User: The target is the sulfur carrier subunit of molybdopterin synthase, from Chloroflexota.
Target sequence: MEDILEIHLRLYSILREKLPSESKGQAILKLDGGASLQDLLDKFEISRKIVISLNGTHELDMSRQLQDGDRVKIFSSFSGG
The starting binder is an antibody Fv, VH then VL: VH: QVQLVQSGAEVKKPGSSVKVSCKASGGTEDEYMLSWVRQAPGQGLEWMGSIVPFVGITNYAQKFQGRVTITADESTSTAYMELSSLRSEDTAVYYCARHTYSHKVHWGQGTLVTVSS VL: DIQMTQSPSSVSASVGDRVTITCRASQGIDNDLNWYQQKPGKAPKLLIYAASKLQSGVPSRFSGSGSGTDFTLTISSLQPEDFATYYCQQVGLTSTFGQGTKVEIK

The predicted pose of the binder on its target:
């Protein structure tokens, strides 16, 4: 219940390089309970401007705690460079 | 060279709806954001909303929330903008604009929608 | 929605003049700002992206500067083909254009 979260991650564009090429930007992550979106970003060393879709909705709060079964999609912002 | 070709001009009555299409052709990337922007005669550019088809996110300007629907059909490389409950101040040229990670913005040719009684 | 305040509304200038157009965002937008040129009857053309980066094929007399809330487009020496209307755009999943600046012959 509280020990391990299963997170379904999808990374797009250049961010796919954070995963093995054969995974094609997809991963099922096992994270400790209490993990946040920021913890996920730190795990993959994502530092560029990004947009997060959490369960189909644009999520702005990186301190948001993840829940078991969460679907996280991350893509680079189209704004700026 | 991406080209965006929009559907033809329309004349509509107040209270009706219009649906404008925007078809992309020419070696297009599948990771893009597409926006709809309108321009009333003699006025500035007004952003209406956007869609990010490869993720499934849409966003609308507050002014148009509830009246505009933006969709995309990736199988035909076509996006649509539907504006309902039309009034005379909706008379404008409607543009689609595509942003890609190559830092280019591609614009359609524009679609004139005239709302008159 | 973010408000984008562009000034001046119009400028009357001669060929060779330096033209400066400003845009102010109602809140910080980092460098998420584009500048466009639009001529009558045509779709806008991207000049500057990321506040300061010149789009390929755009003459170097165009430059952009600023970050956060205050941004500037400069045309260092106005040419006849530069008489047009210019717009800034805050860019993101949601977006807002400035009101536009018409650059016209003095």
């Amino acid at each position: 219940m509280e020990d391990i979260l299963e997170i379904h991650l999808r990374l797009y564009s250049i961010l796919r390089e954070k995963l093995p090429s054969e995974s094609k930007g997809q991963a099922i992550l096992k994270l400790d309970g209490g993990a946040s979106l920021q913890d996920l970003l730190d795990k993959f060393e994502i530092s560029r401007k990004i947009v997060i879709s959490l369960n189909g909705t644009h999520e702005l709060d990186m301190s948001r705690q993840l829940q078991d079964g969460d679907r996280v999609k991350i893509f680079s912002s189209f704004s700026g460079g | 060279q991406v080209q965006l070709v929009q559907s033809g001009a329309e004349v509509k009555k107040p209270g009706s709806s219009v649906k404008v299409s925007c078809k992309a052709s020419g070696g297009t990337e599948d990771e893009y954001m597409l926006s709809w922007v309108r321009q009333a005669p003699g006025q500035g550019l007004e952003w209406m909303g956007s869609i990010v088809p490869f993720v499934g996110i849409t966003n609308y300007a507050q002014k148009f929330q509830g009246r505009v629907t933006i969709t995309a059909d990736e199988s035909t490389s076509t996006a649509y903008m539907e504006l309902s409950s039309l009034r005379s101040e909706d008379t404008a040229v409607y543009y689609c604009a595509r942003h890609t990670y190559s830092h280019k913005v591609h614009w359609g040719q524009g679609t004139l929608v005239t709302v008159s009684s | 929605d973010i408000q984008m305040t562009q000034s001046p509304s119009s400028v009357s200038a001669s060929v060779g003049d330096r033209v400066t157009i400003t845009c102010r965002a109602s809140q910080g937008i980092d460098n998420d700002l584009n500048w466009y040129q639009q001529k009558p009857g045509k779709a806008p053309k991207l000049l500057i992206y990321a506040a300061s980066k010149l789009q390929s094929g755009v003459p170097s007399r165009f430059s952009g500067s600023g970050s956060g809330t205050d941004f500037t487009l400069t045309i260092s020496s106005l040419q006849p083909e530069d008489f047009a209307t210019y717009y800034c755009q805050q860019v993101g999943l949601t977006s807002t254009f400035g009101q536009g600046t018409k650059v016209e012959i003095k």
How does it sit on the target?

Advisor: Poses and binding changes here are all computed by structure prediction, none tested at a bench. Numbering runs sequentially along each chain.

In the model, VH covers a patch around target Tyr12, Phe75 and Phe78. Phe54, Val55, Val52 and Ile57 of CDR-H2 lie against it, with Met33 of CDR-H1 on Phe78. Glu31, also in CDR-H1, forms a salt bridge with target Arg16, and Tyr101 of CDR-H3 hydrogen-bonds to the backbone of Ser76. VL puts Asp32 of CDR-L1 against target Lys49 and Ser79, and Leu93 of CDR-L3 among Val51, His58 and Phe75. This design is the first baseline.

User: Would three edits together, VH valine 52 to tyrosine, VL aspartate 32 to glutamate and VL valine 91 to histidine, strengthen the grip on the target?

Advisor: No, the prediction is a much weaker grip, so the baseline stays. Val52 touches target Phe75, Asp32 pairs with Lys49 and Ser79, and Val91 rests on Ser79. The model finds no reliable placement for the replacements. Glutamate keeps the negative charge, but the step can't say which edit does the damage.

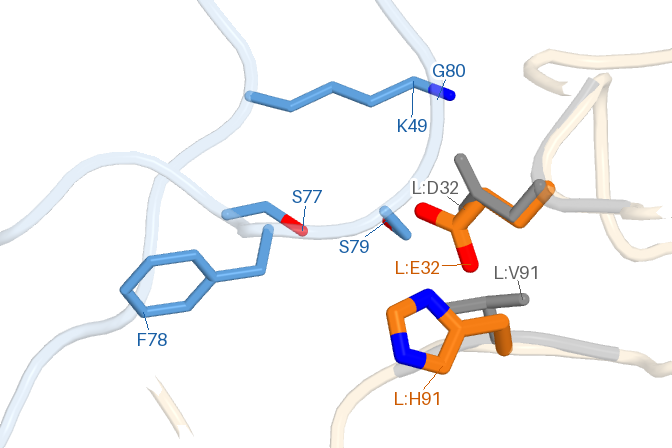
VL aspartate 32 to glutamate and valine 91 to histidine near target Lys49 and Ser79, with old side chains gray, new ones orange and the target blue. The close-ups each come from a single predicted structure, whose polar contacts are dashed; the discussion ignores those that don't recur across predictions.

User: What is the binding consequence of VH phenylalanine 54 to glutamine?

Advisor: Decline, and a large one by prediction; the baseline stands. Phe54, in CDR-H2, lies against target Tyr12, Phe75 and Phe78. Glutamine's polar amide is probably a poor partner for those three rings, and the model can't place it with confidence.

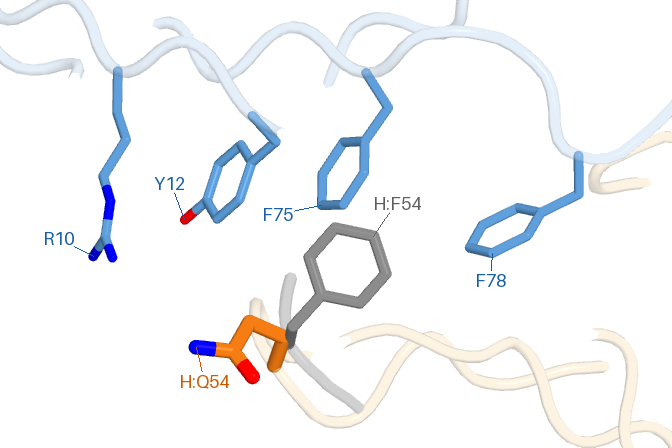
VH phenylalanine 54 to glutamine, beside target Tyr12, Phe75 and Phe78.

User: Excuse the basic question, but what does serine at that same VH position, phenylalanine 54 to serine, do to affinity?

Advisor: It reduces it sharply, the model predicts, and the baseline is unchanged. Serine is small as well as polar, so it likely leaves most of the contact with the three aromatic residues unfilled. Again no trustworthy pose emerges.

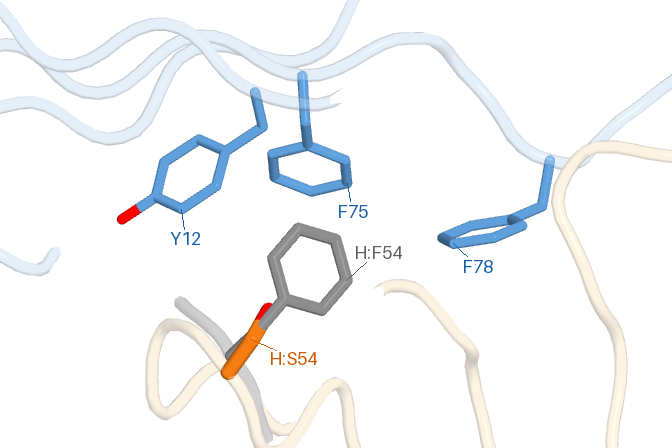
VH phenylalanine 54 to serine, with target Tyr12, Phe75 and Phe78.

User: Stronger or weaker: VH glutamate 31 to isoleucine?

Advisor: Weaker, by a wide predicted margin, so the edit is dropped. Glu31 has a salt bridge with target Arg16, a hydrogen bond to the backbone of Ser13, and contact with Tyr12 and Ser13. Isoleucine has no charge to offer Arg16, which may explain the loss, though its own pose is unresolved.

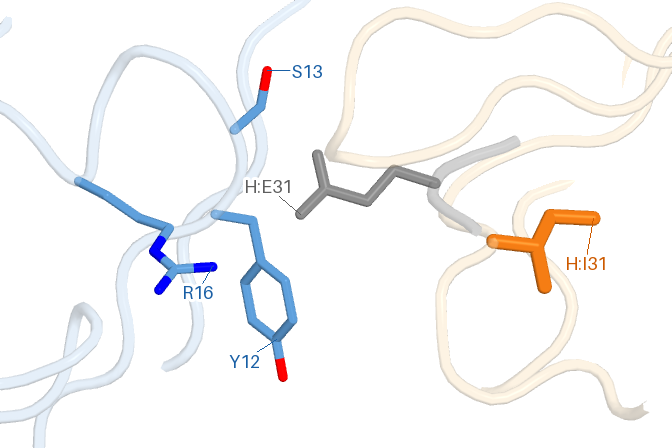
VH glutamate 31 to isoleucine, near target Tyr12, Ser13 and Arg16.

User: Is VL aspartate 32 to tryptophan harmful or helpful to the complex?

Advisor: Harmful, the prediction says, though less drastically than the earlier steps; the baseline holds. Trp32 lies across target Lys49, Ser77 and Ser79, but the salt bridge with Lys49 and the hydrogen bond to Ser79 are gone. VH His103 also loses its contact with Gly81. More surface apparently doesn't make up for the missing charge.

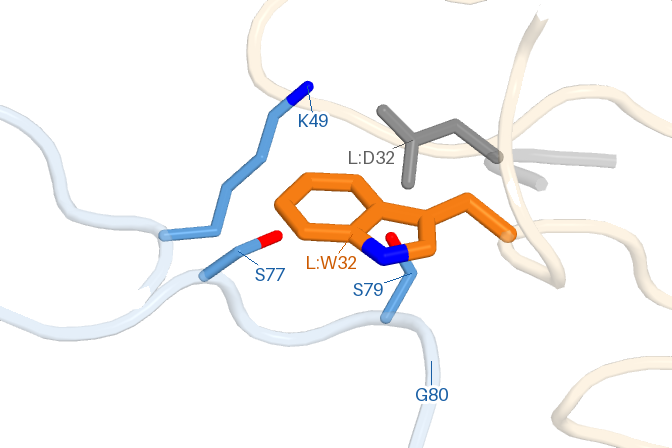
VL aspartate 32 to tryptophan, with target Lys49, Ser77 and Ser79.

User: Would VH tyrosine 32 to tryptophan, VL aspartate 30 to glycine and VL leucine 93 to aspartate, made together, improve the hold?

Advisor: No, it is predicted to weaken greatly, and the baseline remains. Tyr32 and Asp30 only graze target Phe78 and Lys49. Leu93 is more engaged, against Val51, His58 and Phe75, where a charged aspartate looks ill-suited. That is a suspicion, since the edits come together and none of the new side chains is placed reliably.

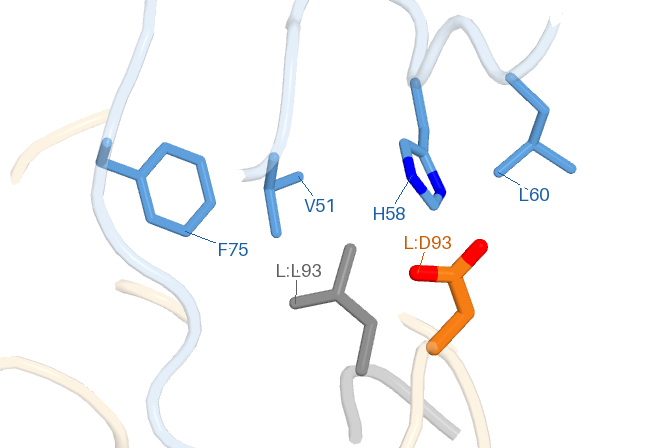
VL leucine 93 to aspartate, near target Val51, His58 and Phe75.

User: A verdict on VH tyrosine 101 to alanine?

Advisor: Decline: a clear predicted loss, though not among the largest. The baseline is kept. Tyr101, in CDR-H3, touches target Ser13, Ser76 and Phe78 and hydrogen-bonds to the backbone of Ser76. Alanine merely grazes Phe78, having neither the ring nor the hydroxyl, which plausibly accounts for the drop.

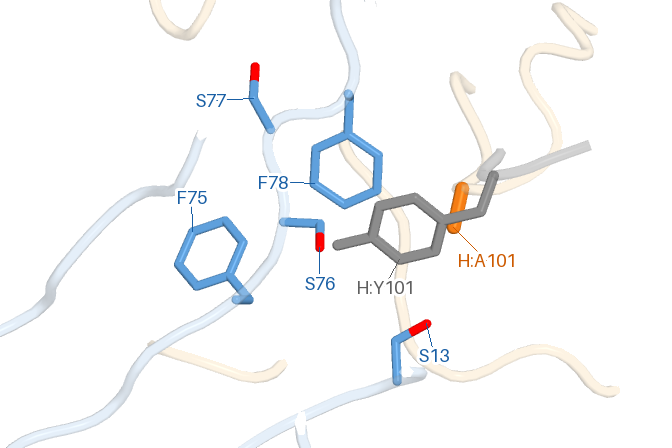
VH tyrosine 101 to alanine, with target Ser13, Ser76 and Phe78.

User: This may be naive, but what does VH glutamate 31 to leucine do to affinity?

Advisor: It lowers it severely in the prediction, so the baseline keeps Glu31. Like isoleucine, leucine is uncharged and can't form the salt bridge with target Arg16. The model gives it no dependable position, so the lost charge is the likeliest reason rather than a demonstrated one.

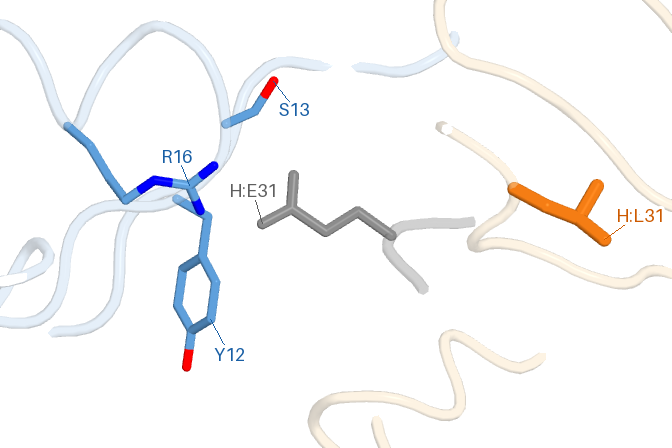
VH glutamate 31 to leucine, beside target Tyr12, Ser13 and Arg16.

User: Pick a word for VH valine 55 to tyrosine: stronger or weaker?

Advisor: Weaker, with a large predicted drop; the baseline survives. Val55, in CDR-H2, touches target Tyr12, Lys73 and Phe75. Tyrosine is much bulkier and may not fit there, but without a confident pose the cause stays open.

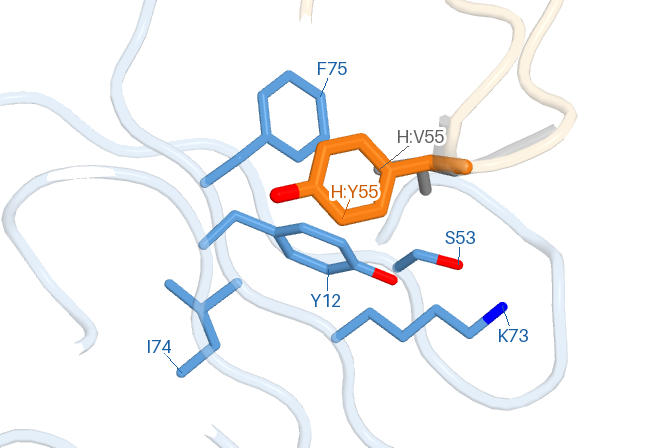
VH valine 55 to tyrosine, near target Tyr12, Lys73 and Phe75.

User: Harmful or helpful: VL valine 91 to phenylalanine?

Advisor: Helpful, with a clear predicted gain, and this design becomes the new baseline. Val91, in CDR-L3, touches only target Ser79; Phe91 reaches Phe78 as well. That added aromatic contact probably outweighs two small losses, VH His103 on Gly81 and VL Ala50 on Gly80.

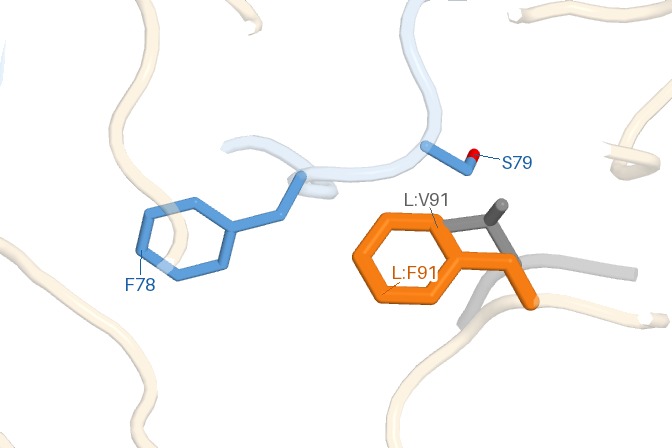
VL valine 91 to phenylalanine, with target Phe78 and Ser79.

User: From that baseline, would VH histidine 103 to threonine, VL aspartate 32 to tyrosine and VL phenylalanine 91 to glutamine together strengthen binding?

Advisor: No, the model expects a much weaker complex, and Phe91 stays in the baseline. Tyr32 still touches target Ser79 but loses the salt bridge with Lys49. Gln91 only grazes Ser79, and Thr103 has no steady contact in place of His103's with Gly80. The whole pose shifts, so the blame can't be divided.

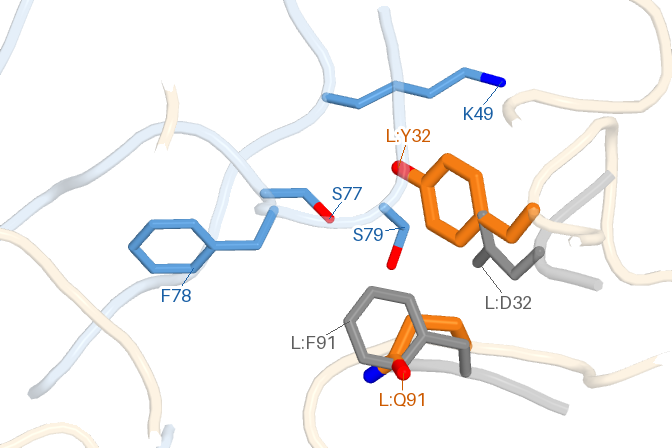
VL aspartate 32 to tyrosine and phenylalanine 91 to glutamine, near target Lys49, Phe78 and Ser79.

User: Sum up: VH glutamate 31 to histidine, VH phenylalanine 54 to isoleucine and VL phenylalanine 91 to serine, all at once.

Advisor: Decline, predicted to be steep; the baseline is untouched. The trio removes the acid facing target Arg16 and two aromatic rings that touch Phe78. Any of these could matter, but none of the three new side chains has a reliable pose, and the step doesn't separate them.

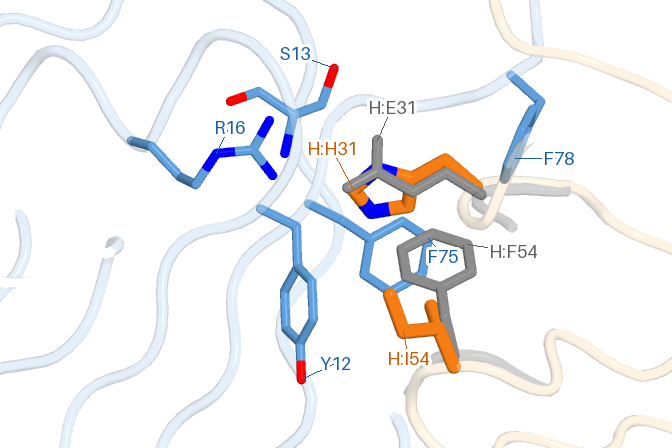
VH glutamate 31 to histidine and phenylalanine 54 to isoleucine, with target Tyr12, Arg16, Phe75 and Phe78.

User: Sorry if this is obvious, but what does VH methionine 33 to tryptophan do to affinity?

Advisor: It cuts it heavily, by prediction, so Met33 stays in the baseline. The contacts don't really explain why. Trp33 still touches target Phe78, Glu31 gains contact with Tyr12 and Val52 with Phe78, while Val55 loses a backbone hydrogen bond to Lys73. Tryptophan's size may disturb its neighbors.

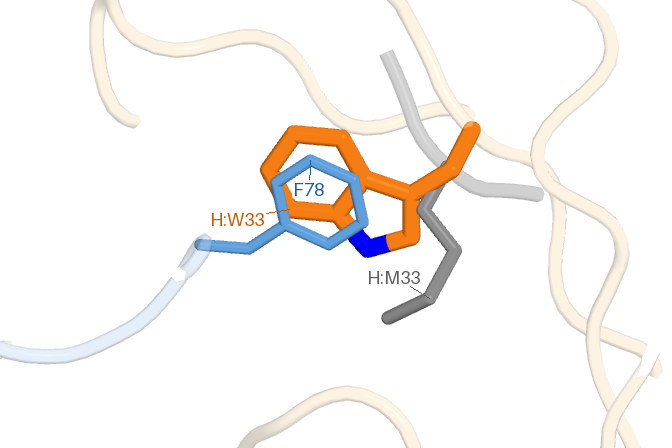
VH methionine 33 to tryptophan, beside target Phe78.

User: Stronger or weaker: VH glutamate 31 to threonine, valine 55 to alanine and tyrosine 101 to leucine, combined?

Advisor: Weaker, and far so in the prediction; the baseline stays put. Thr31 touches target Tyr12 but has no salt bridge with Arg16. Ala55 keeps Phe75 and loses Tyr12 and Lys73. Leu101 still reaches Ser13 and Phe78, without the hydrogen bond to Ser76. Lost polar pairing is a reasonable suspect, but the edits can't be ranked.

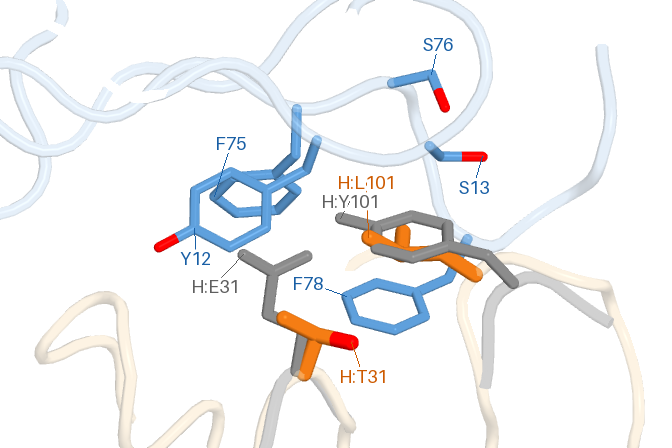
VH glutamate 31 to threonine and tyrosine 101 to leucine, near target Tyr12, Ser13, Ser76 and Phe78.

User: Is the set of VH glutamate 31 to asparagine, valine 52 to isoleucine and phenylalanine 54 to tryptophan harmful or helpful?

Advisor: Harmful, with a large predicted loss, and the baseline carries on. Asparagine is polar but uncharged, so it can't replace the salt bridge with target Arg16. Tryptophan keeps an aromatic ring at 54, yet none of the three is confidently placed, so its own effect remains unknown.

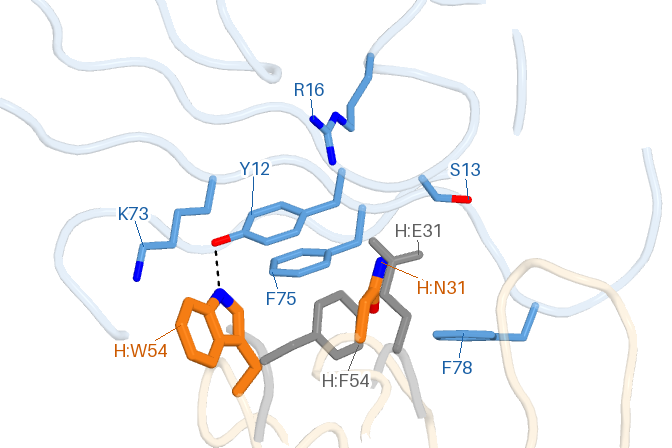
VH glutamate 31 to asparagine and phenylalanine 54 to tryptophan, with target Tyr12, Arg16, Phe75 and Phe78.

User: Would VH isoleucine 57 to leucine, VH threonine 100 to leucine and VL leucine 93 to isoleucine together tighten the grip?

Advisor: Yes, a clear gain is predicted, and all three enter the new baseline. Leu57 touches target Thr57, His58 and Phe75, where Ile57 met Ser53 and Phe75. Leu100 still only grazes Phe78, and Ile93 keeps Val51, His58 and Phe75. Glu31's hydrogen bond to the Ser13 backbone and Phe54's contact with Phe75 disappear. Leu57's new contacts may help, but the credit is shared.

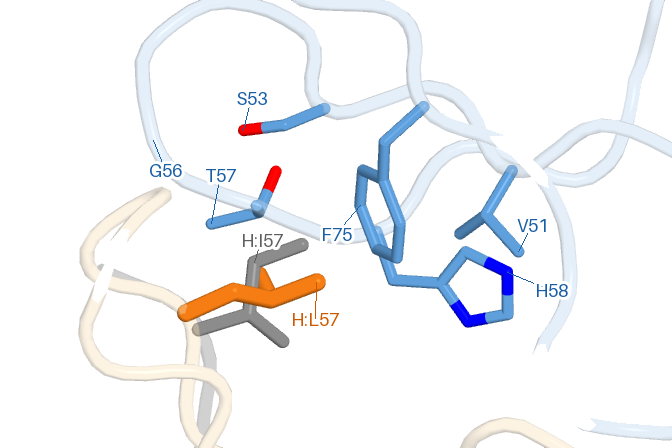
VH isoleucine 57 to leucine, near target Ser53, Thr57, His58 and Phe75.

User: What follows from VH valine 55 to isoleucine, VH leucine 57 to isoleucine and VL phenylalanine 91 to glutamine?

Advisor: Decline, a large one in the prediction, so the baseline keeps its residues. Ile55 holds the same side-chain contacts but loses the backbone hydrogen bond to target Lys73. Ile57 gives up Thr57, and Gln91 loses Phe78, grazing only Ser79 and Gly80. Several VH contacts are gained, so the tally alone doesn't account for the size of the fall.

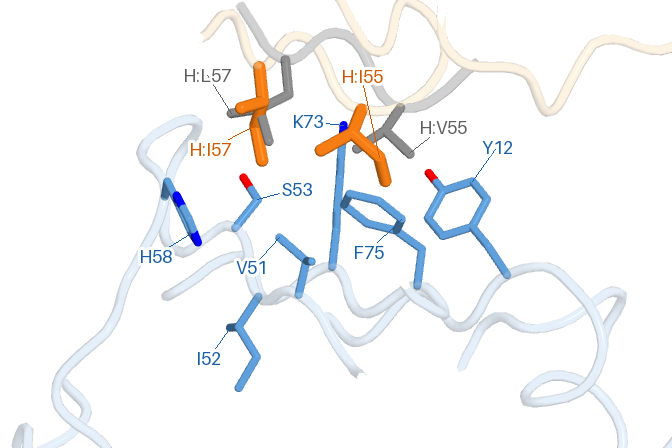
VH valine 55 to isoleucine and leucine 57 to isoleucine, with target Tyr12, His58, Lys73 and Phe75.

User: A simple one, perhaps: what does VL phenylalanine 91 to asparagine do to affinity?

Advisor: It reduces it greatly, the model predicts, and the baseline stands. Asn91 gains a backbone hydrogen bond to target Ser79 and still touches that residue, but contact with Phe78 is lost. A small polar side chain probably can't replace the aromatic surface.

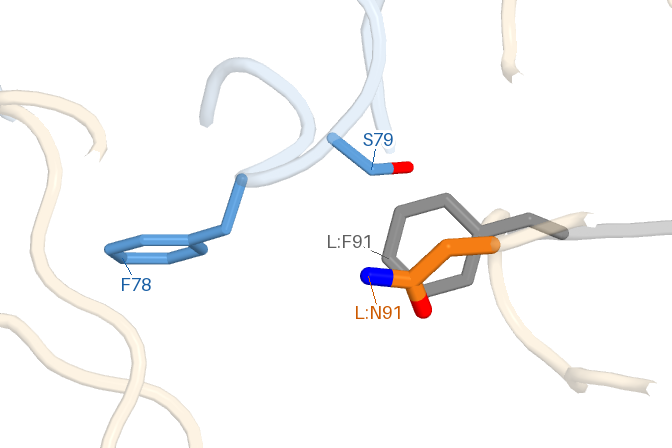
VL phenylalanine 91 to asparagine, beside target Phe78 and Ser79.

User: Which design is the best overall?

Advisor: The baseline with VH Leu57 and Leu100 and VL Phe91 and Ile93, predicted to bind far better than the start.
Final sequences, VH then VL: VH: QVQLVQSGAEVKKPGSSVKVSCKASGGTEDEYMLSWVRQAPGQGLEWMGSIVPFVGLTNYAQKFQGRVTITADESTSTAYMELSSLRSEDTAVYYCARHLYSHKVHWGQGTLVTVSS VL: DIQMTQSPSSVSASVGDRVTITCRASQGIDNDLNWYQQKPGKAPKLLIYAASKLQSGVPSRFSGSGSGTDFTLTISSLQPEDFATYYCQQFGITSTFGQGTKVEIK

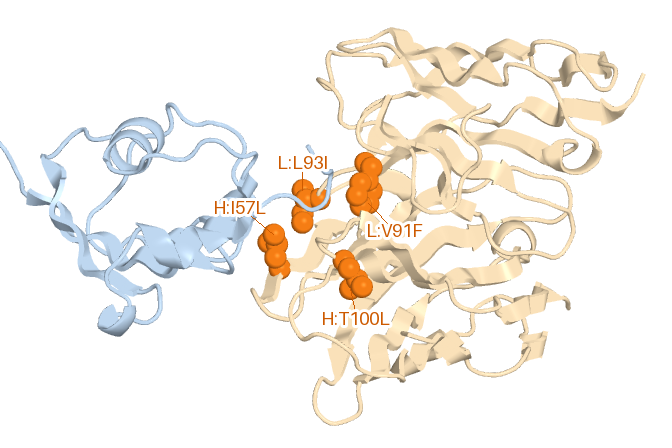
The whole final complex, with the target pale blue, the binder pale orange and the side chains that differ from the start as orange spheres.

User: So what does this target want from a binder?

Advisor: The predictions favor an acid at VH 31, facing target Arg16: isoleucine and leucine each fail alone, and no other replacement appears in a winning step. At VH 54 they favor phenylalanine against Tyr12 and Phe78; glutamine and serine fail alone, while isoleucine and tryptophan are tried only in losing groups.

VH 33 and 55 seem to want their modest nonpolar residues, methionine and valine, rather than a large ring. VH 101 favors tyrosine, which offers both a ring and a hydrogen bond to Ser76.

On VL, aspartate 32 suits Lys49 and Ser79; tryptophan there costs binding, and glutamate is never tested alone. Position 91 wants phenylalanine to reach Phe78, and asparagine is a poor substitute. Position 93 accepts leucine or isoleucine near Val51, His58 and Phe75; a charge there is suspect but not isolated. Leucine at VH 57 and 100 belongs to a winning group, so its separate value is unproven.

In short, keep the charges opposite Arg16 and Lys49, cover Phe75 and Phe78 with well-fitted nonpolar side chains, and avoid polar replacements on that aromatic patch.